Designing a helical minibinder against ARL15

The target is ADP-ribosylation factor-like protein 15 (ARL15) from cattle, a member of the small GTPase family. The site spans its largely hydrophobic N-terminal helix, the neighbouring beta strands and a short helical stretch carrying tyrosines and an arginine. The binder has 83 residues and lays two helices across this surface.

The target sequence is: MSDLRISEAFLYMDYLCFRALCCKGPPPARPEYDLVCIGLTGSGKTSLLSKLCSESPDSVVSTTGFSIKAVPFQNAILNVKELGGADNIRKYWSRYYQGSQGVIFVLDSASSEDDLETARNELHSALQHPQLCTLPFLILANHQDKPAARSVQEVKKYFELEPLARGKRWILQPCSLDDMEALKDSFSQLINLLEDHEAVRM

The starting binder is: GLEEQIFARIERLIAELLRRMDAYAVEVGRKYMAIKRTAKSKRDLRRRLKELALEALQKGQAIERDINAKVQRAFIDHERALQ

Backbone model:
């Protein structure tokens, strides 16, 4: 059993113990944030979340509809609702935006130009959506291990993120399944944005 | 309509997830406190908490997987009904 899985298991056990109020006298439980995770089919959303949760590779399949996972970190619990990315499911995305406190958007940095344009349109729509437009965004340019992967700079320019997201709280990070430390760091940055956003709202 | 039926079904599945996770969390909390009360040494405590942590991760994720599979079935059924 790897040290990473043991460490994650202790974070999960602590989450459950505090959920049960078994430590009612101790310090308050870690803050919980409700997040939506969106992106097209093929972007790698399901694989990233499954590996982040230390789940078996045999259980990784594309999400039809959505799936819900609790992802505990040292200083927060992320309740992630991963929404299916197929055409016939994306029309239901907005039903699950209400109550969200942040957004994870996953794109395939090595996709065809047509798929990248579709992802661009979906990200633009999410950034402008009334229920999401004020929330922190973590944008993951996935599949950086592939030869066709566009750099973060290329993605930022193609998606016109600087002018579109001016004044918004967003992070664009490269990622791949072979660099889980970078992925965890990207989520730590999102947690910092979530903490700051909640402090301003209070 | 069909859309309202699927989203009512999804709402019930989310409620089931929360109920089952709450019930399991109580079980884990009871085991945690029992280990804290009965451990013979720091080494025994660490070993037993490690075993509980690994069990909790596995079983908590199994509850999530079961519910997520039912959600996928609900959407599959919905797509069939639209055809």
């Amino acid at each position: 059993m790897s040290d990473l899985r043991i460490s994650e298991a202790f974070l999960y056990m602590d989450y459950l113990c505090f959920r049960a109020l078994c430590c009612k006298g101790p310090p308050p439980a870690r803050p919980e944030y409700d997040l939506v995770c969106i992106g097209l089919t093929g972007s790698g959303k399901t694989s990233l979340l499954s590996k982040l949760c230390s789940e078996s590779p045999d259980s990784v399949v594309s999400t039809t509809g959505f799936s819900i996972k609790a992802v505990p970190f040292q200083n927060a619990i992320l309740n992630v609702k991963e929404l299916g990315g197929a055409d016939n499911i994306r029309k239901y995305w907005s039903r699950y935006y209400q109550g969200s406190q942040g957004v994870i958007f996953v794109l395939d940095s090595a996709s065809s130009e047509d798929d990248l344009e579709t992802a661009r349109n979906e990200l633009h729509s999410a950034l402008q959506h009334p229920q999401l437009c004020t929330l922190p965004f973590l944008i993951l340019a996935n599949h950086q291990d592939k030869p066709a992967a566009r750099s973060v700079q290329e993605v930022k320019k193609y998606f016109e993120l600087e002018p579109l997201a001016r004044g918004k709280r967003w992070i664009l990070q490269p990622c791949s399944l072979d660099d889980m430390e970078a992925l965890k760091d990207s989520f730590s940055q999102l947690i910092n944005l979530l903490e700051d956003h909640e402090a301003v709202r209070m | 309509g069909l859309e309202e039926q699927i989203f009512a079904r999804i709402e019930r599945l989310i409620a089931e997830l929360l109920r089952r996770m709450d019930a399991y969390a109580v079980e884990v909390g009871r085991k945690y406190m029992a280990i804290k009360r009965t451990a013979k040494s720091k080494r025994d405590l660490r070993r037993r908490l490690k075993e509980l942590a690994l069990e909790a991760l596995q079983k908590g994720q199994a509850i999530e997987r079961d519910i997520n599979a039912k959600v996928q079935r609900a959407f599959i059924d919905h797509e069939r009904a639209l055809q």

Every structure and outcome here comes from computational prediction, with nothing measured.

At the start, binder helix 1 runs from target Tyr92 past Phe66 and Ile68 to Leu16 and Met13. Helix 2 returns from target Phe10, along the strand holding Ile68 and Ala70, to Asn88. Each trial makes substitutions in the best binder so far, called the reference.

Trial 1 puts tyrosine in place of Leu18 and arginine in place of both Met21 and Gln61. It ranks slightly better and becomes the reference. On helix 2, Gln61 hydrogen-bonds to the backbone of target Cys53, whereas Arg61 forms a salt bridge with Glu8, lies against Tyr12 and Cys53 and bonds to the Ala70 backbone. On helix 1, Arg21 turns glancing contacts into hydrogen bonds with target Tyr15 and Asn79, though it nears the like-charged Arg19, with which position 18 loses a backbone bond. The arginines' long polar reach may explain the gain, but no substitution is isolated.

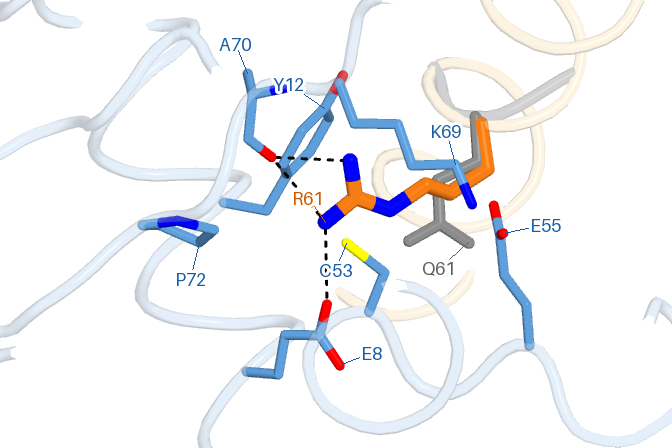
Arginine (orange) in place of Gln61 (gray), with target residues including Glu8, Tyr12, Cys53 and Ala70 in blue. Only one of the repeated predictions is pictured each time, with dashes for its possible hydrogen bonds; the description keeps to bonds found in a majority of the models.

Trial 2, with tryptophan in place of Phe75 and glutamate in place of Asp77, is predicted to be tolerated but leaves the reference unchanged. Near the end of helix 2, the larger ring keeps target Gly65 and Ile89 while trading Thr64 and Phe66 for Tyr92. Neither acid at position 77 makes a lasting contact.

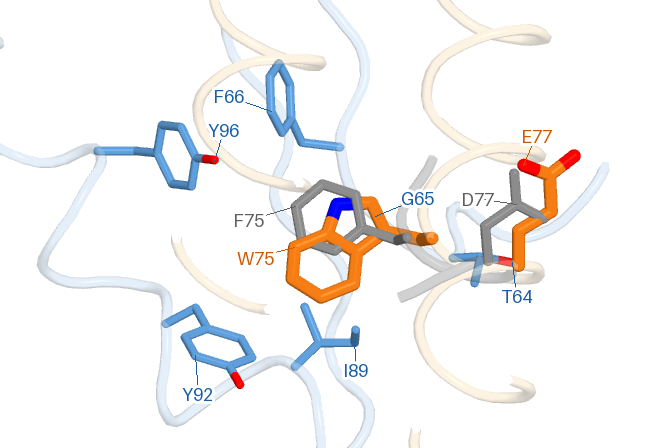
Tryptophan in place of Phe75 and glutamate in place of Asp77, with target Gly65, Phe66, Ile89 and Tyr92.

Trial 3 places leucine in place of both Val28 and Arg61, and threonine in place of Gln72. It is inferior by the score. Leu28 reaches more of the target's N-terminal helix, but Leu61 merely rests against target Glu55, and the shorter Thr72 only grazes target Thr64. Losing the salt bridge and backbone bond at position 61 is a plausible cause, since leucine's side chain can supply neither.

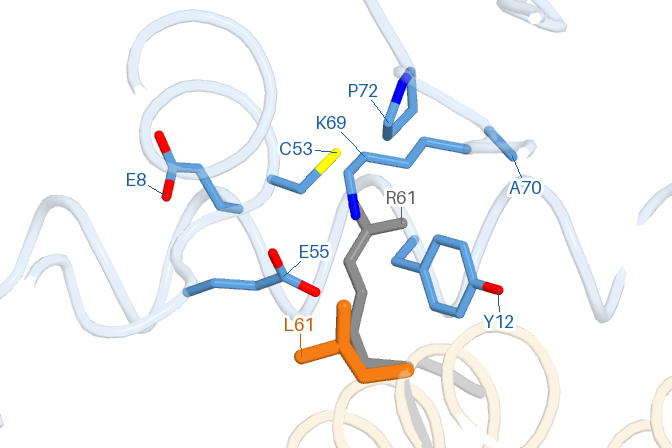
Leucine in place of Arg61, with target Glu8, Tyr12, Glu55 and Ala70.

Trial 4, with phenylalanine in place of Ala53 and methionine in place of Phe75, ranks far worse. On helix 2, Phe53 meets the same target residues as alanine, Ala9, Phe10 and Met13, so its bulk finds no new partner and may crowd the helix. Met75 gives up target Thr64, Phe66 and Ile89 and picks up Tyr92.

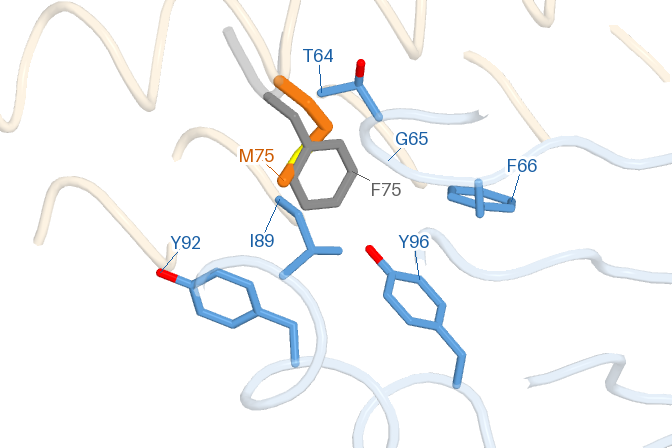
Methionine in place of Phe75, with target Gly65, Phe66, Ile89 and Tyr92.

Trial 5 combines valine in place of Leu49 with methionine in place of Phe75, and is predicted to be damaging. Early in helix 2, Val49 settles against target Phe10 and Met13, which leucine only brushes. Met75 again loses target Phe66 and Ile89, suggesting that a flexible chain fills this patch less well than a ring, although methionine is never tested alone.

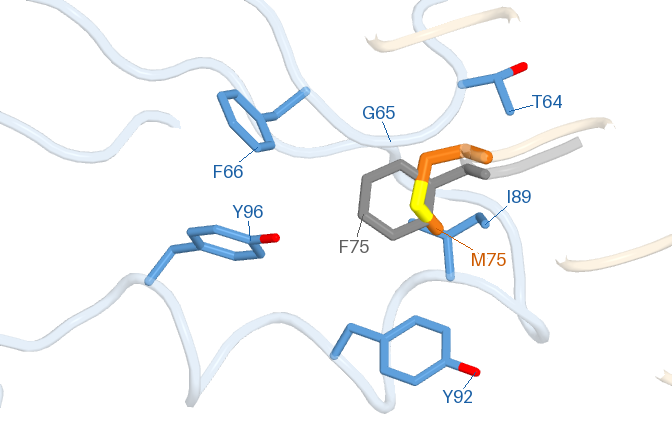
Methionine in place of Phe75, with target Thr64, Gly65, Phe66 and Tyr92.

Trial 6 has glutamate in place of Lys50 and tryptophan in place of Phe75. It ranks about level and is not kept. On helix 2, either residue at position 50 lies against target Ile6 and Phe10, so its carbon chain probably matters more than its charge. Trp75 again loses target Phe66 but, unlike methionine, holds on to Ile89.

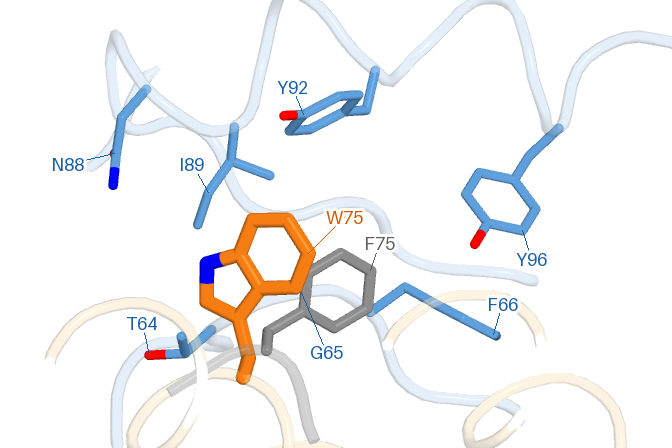
Tryptophan in place of Phe75, with target Thr64, Gly65, Ile89 and Tyr92.

Trial 7, leucine in place of the binder's Ile6, is slightly superior by the score and is carried forward. Neither side chain at this helix 1 position touches the target consistently, so the contacts do not explain the gain. Leucine's greater preference for helices may contribute.

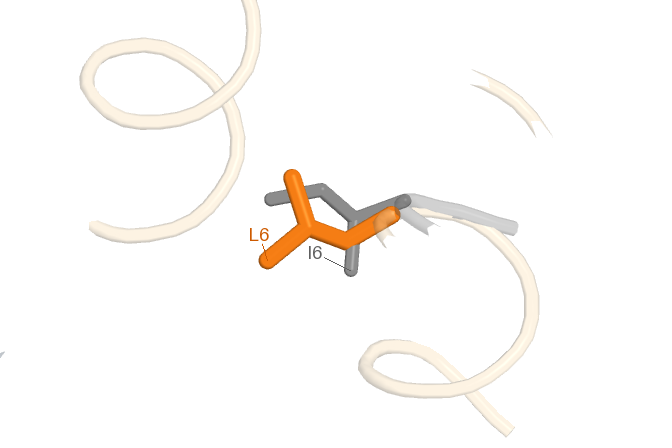
Leucine in place of binder Ile6, with no target residue near enough to draw.

Trial 8 brings isoleucine in place of Phe7, methionine in place of Tyr18 and tyrosine in place of Gln72, and ranks worse. On helix 1, the Phe7 ring spans target Tyr92, Arg95 and Tyr96, while isoleucine retains only Arg95. Position 18 stays marginal, and Tyr72 extends along the target loop to Val61 and Ser62. The lost aromatic packing is the likeliest cost.

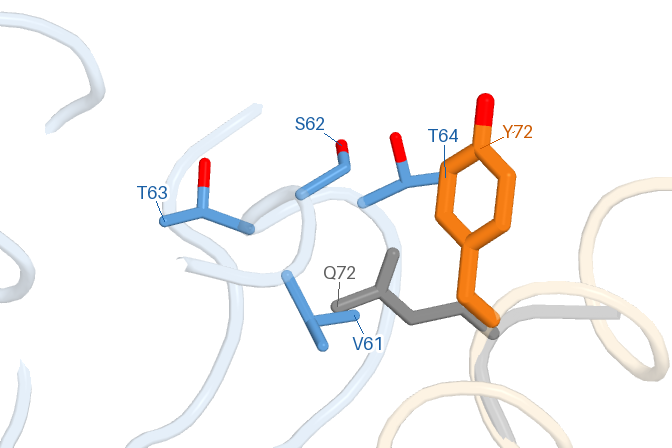
Tyrosine in place of Gln72, with target Val61, Ser62, Thr63 and Thr64.

Trial 9 introduces threonine in place of Ile10 and tyrosine in place of Leu17. It ranks far better, and both helix 1 substitutions join the reference. Thr10 preserves isoleucine's contact with target Phe66 and Tyr96 and adds a hydrogen bond to Tyr96, a plausible match between a partly polar side chain and a partly polar patch. Tyr17 rests on target Ile68, as leucine does. Nearby, binder Tyr18 gains a hydrogen bond to target Asp34, and binder Arg21 a salt bridge to target Glu32. The credit belongs to the pair.

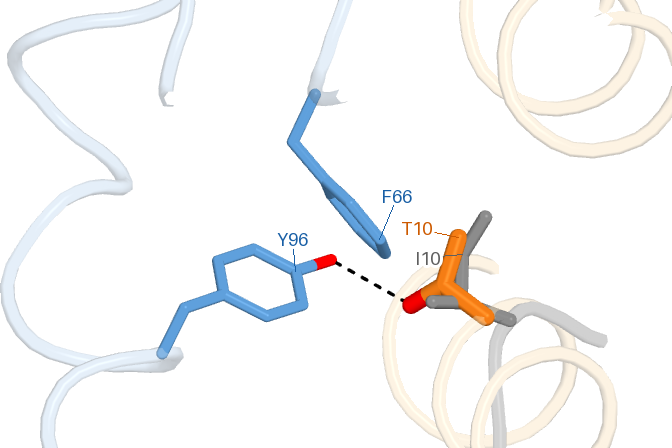
Threonine in place of Ile10, with target Phe66 and Tyr96.

Trial 10, glutamine in place of Asp22, is predicted to be damaging. Midway along helix 1, a salt bridge with target Arg19 becomes an ordinary hydrogen bond. As this is the only substitution, it suggests that negative charge is useful here.

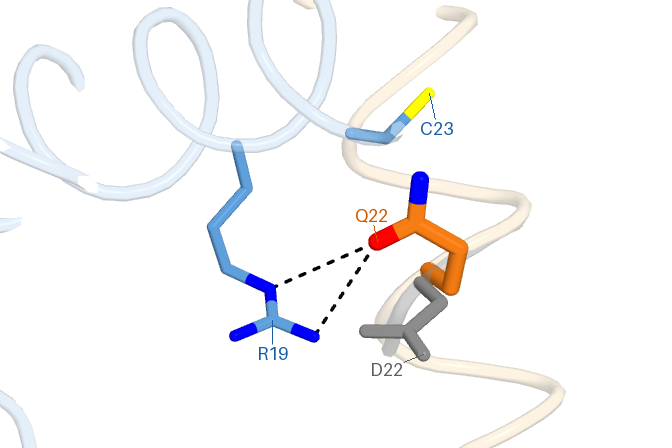
Glutamine in place of Asp22, with target Arg19 and Cys23.

Trial 11, tyrosine in place of Leu57, is about equal by the score, so the reference stands. This helix 2 position keeps target Ala9 and Tyr12, exchanging Arg5 and Glu8 for Leu4 and a hydrogen bond to the Cys53 backbone. Lost links to target Glu32 and Asp34 may offset any benefit.

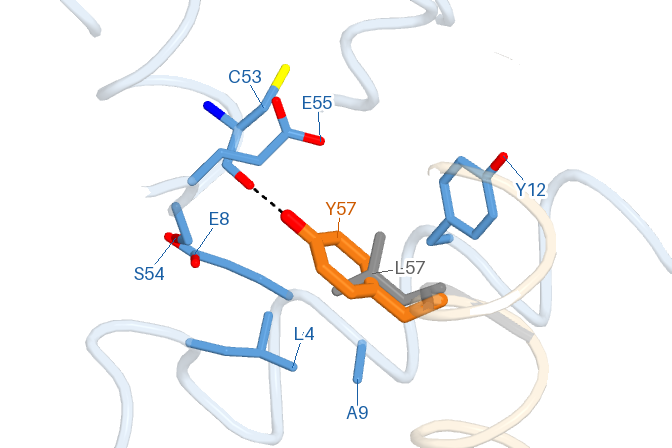
Tyrosine in place of Leu57, with target Leu4, Ala9, Tyr12 and Cys53.

Trial 12 uses glutamate in place of Gln5 and alanine in place of Gly29. The pair is predicted to be tolerated and is not kept. On helix 1, position 5 has no stable partner either way. Glycine skims target Cys17 and Ala20, while alanine's methyl group meets Leu21, to no evident advantage.

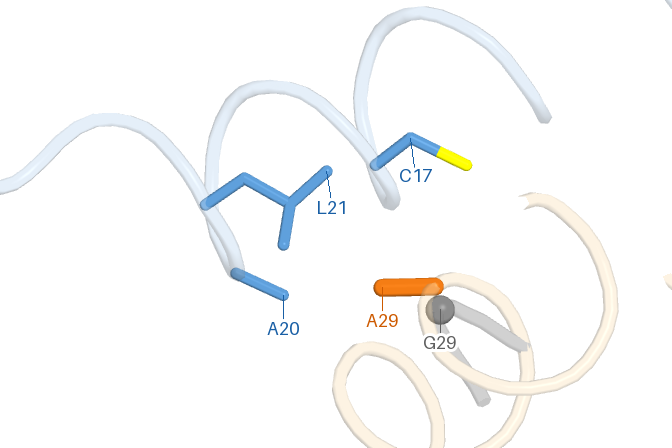
Alanine in place of Gly29, with target Cys17, Ala20 and Leu21.

Trial 13, with leucine in place of Val28, glycine in place of Ala53 and aspartate in place of Glu64, is inferior by the score. Leu28 leaves target Leu16, and Gly53 loses alanine's hold on the N-terminal helix. In the middle of helix 2, Asp64 may be too short to keep glutamate's salt bridge with target Lys69 and bond to the Ala70 backbone. The whole binder also shifts, making blame hard to assign.

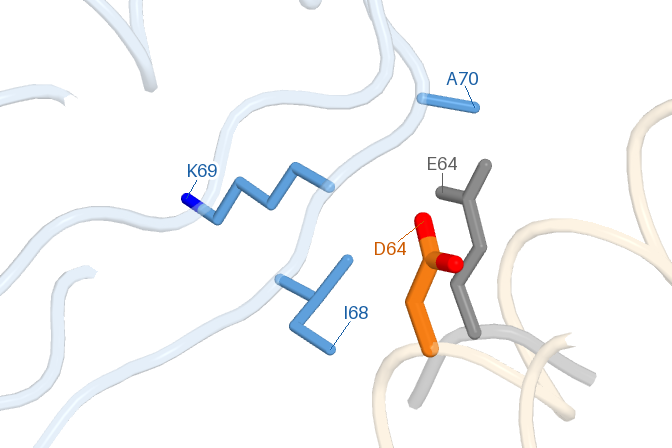
Aspartate in place of Glu64, with target Ile68, Lys69 and Ala70.

Trial 14 puts tyrosine in place of Asn68 and leucine in place of Glu79, and ranks about the same. Neither helix 2 substitution is kept. Tyr68 swaps a hydrogen bond to the target backbone at Ile68 for one at Thr64 and adds contact with Thr63 and Phe66. Leu79 touches target Asn88 but cannot reproduce glutamate's hydrogen bond.

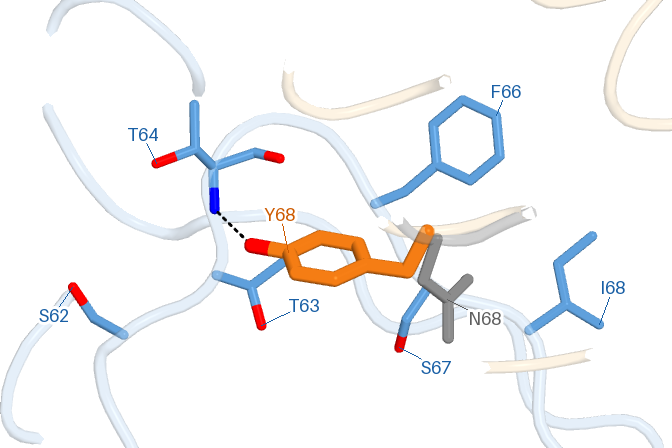
Tyrosine in place of Asn68, with target Thr63, Thr64, Phe66, Ser67 and Ile68.

Trial 15, tryptophan in place of Gly60, is predicted to be tolerated without displacing the reference. From helix 2, glycine scarcely reaches target Tyr12, whereas the indole covers Tyr12, Tyr15, Leu16 and Ala70. Hydrogen bonds to target Asn79 and Tyr92 disappear, perhaps cancelling the extra packing.

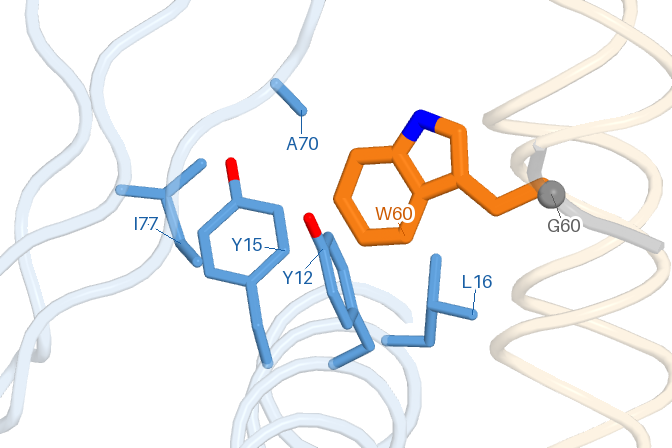
Tryptophan in place of Gly60, with target Tyr12, Tyr15, Leu16 and Ala70.

Trial 16 pairs asparagine in place of Tyr18 with leucine in place of Ala53. It ranks about level, and the reference stays. Asn18 loses the bond to target Asp34, and Leu53 trades target Phe10 for Tyr12. The binder moves, giving up its salt bridge with target Arg19 but reaching Pro26 and Pro27. That movement may be how it accommodates leucine.

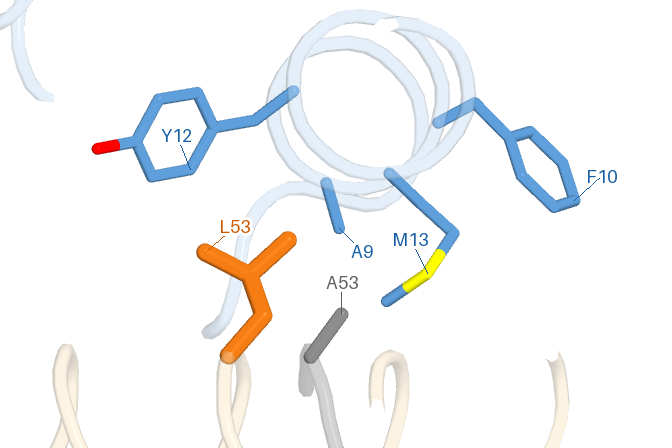
Leucine in place of Ala53, with target Ala9, Phe10, Tyr12 and Met13.

Trial 17, leucine in place of Gly60, is comparable by the score and is not kept. Leucine fills space beside target Tyr12 and Ala70, while binder Leu57 loses its own contact with Tyr12. Position 60 seems to have room for bulk without needing it.

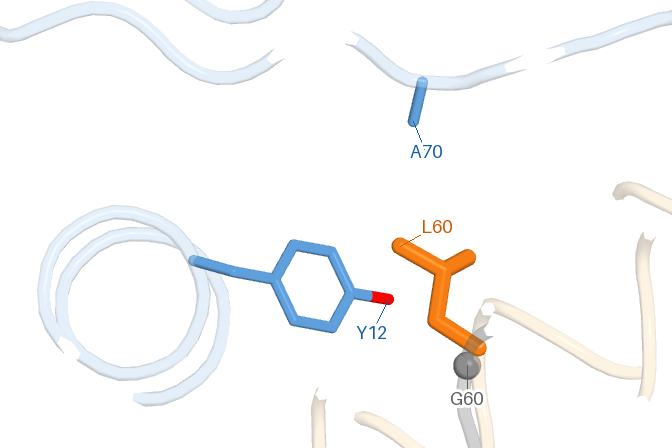
Leucine in place of Gly60, with target Tyr12 and Ala70.

Trial 18, with tyrosine in place of Glu3 and isoleucine in place of Ala25, ranks worse. At the start of helix 1, Tyr3 still touches target Tyr92 but loses the hydrogen bond. Ile25 spreads from target Leu16 onto Arg19 and Ala20, while binder Tyr18 loses its bond to target Asp34. Either the missing bonds or crowding by the branched side chain could be responsible.

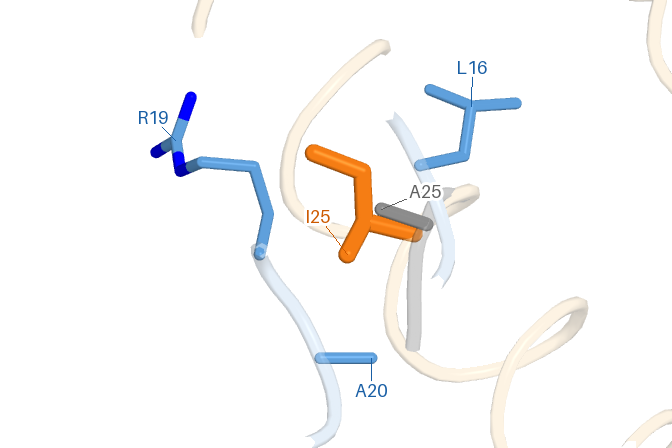
Isoleucine in place of Ala25, with target Leu16, Arg19 and Ala20.

Trial 19, glutamate in place of Thr10, is slightly inferior by the score. Glutamate also touches target Phe66 and Tyr96 and bonds to the latter, so that bond alone does not account for threonine's edge. A longer, charged side chain may disturb its neighbours: binder Leu6 and Phe7 lose contact with target Tyr92 and Tyr96, respectively.

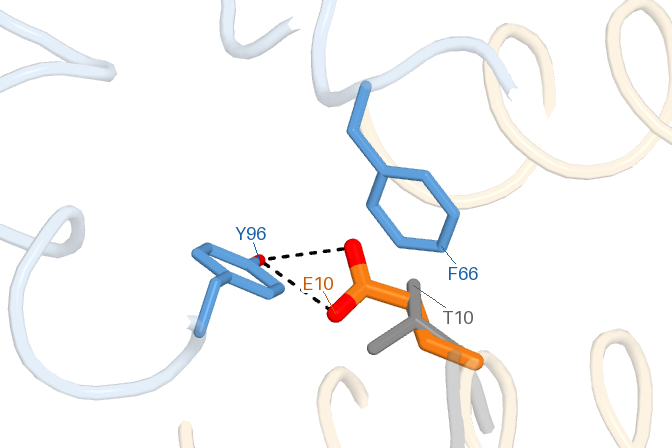
Glutamate in place of Thr10, with target Phe66 and Tyr96.

The best design is the one from trial 9, carrying Leu6, Thr10, Tyr17, Tyr18, Arg21 and Arg61. It ranks far better than the start, and its interface is predicted with confidence.

Its sequence is: GLEEQLFARTERLIAEYYRRRDAYAVEVGRKYMAIKRTAKSKRDLRRRLKELALEALQKGRAIERDINAKVQRAFIDHERALQ

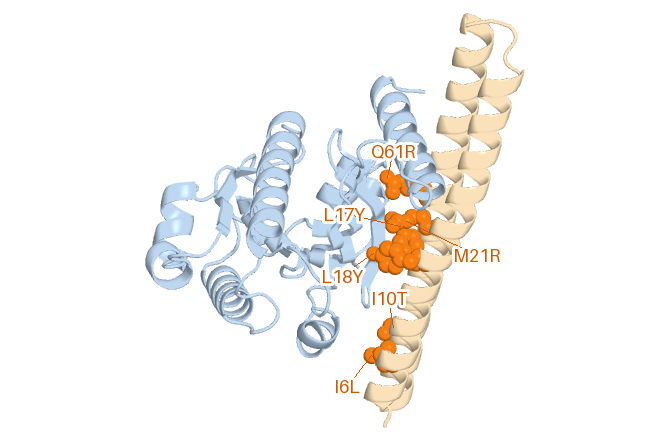
The final complex, with the target pale blue, the binder pale orange and side chains that differ from the start as orange spheres.

For this target, the predictions favor a hydrophobic face bordered by matched polar groups. Around target Phe66, Ile89, Tyr92 and Tyr96, that means aromatic rings at binder positions 7 and 75, supported by Ile14 and Val71. The largest gain comes from a small, hydrogen-bonding Thr10 in this patch together with Tyr17 over target Ile68. Against the target's N-terminal helix, the favored binder has small alanines at 25 and 53, surrounded by Tyr24, Val28, Tyr32 and Leu57.

The favored charge pairs join binder Arg21 to target Glu32, binder Asp22 to target Arg19, binder Arg61 to target Glu8 and binder Glu64 to target Lys69. Single substitutions argue against neutral glutamine at 22 and, mildly, glutamate at 10. Combined substitutions argue less certainly against methionine at 75, isoleucine at 7, leucine at 61, aspartate at 64 and phenylalanine or glycine at 53. Extra bulk at 57, 60 or 68 makes new contacts but brings no predicted advantage.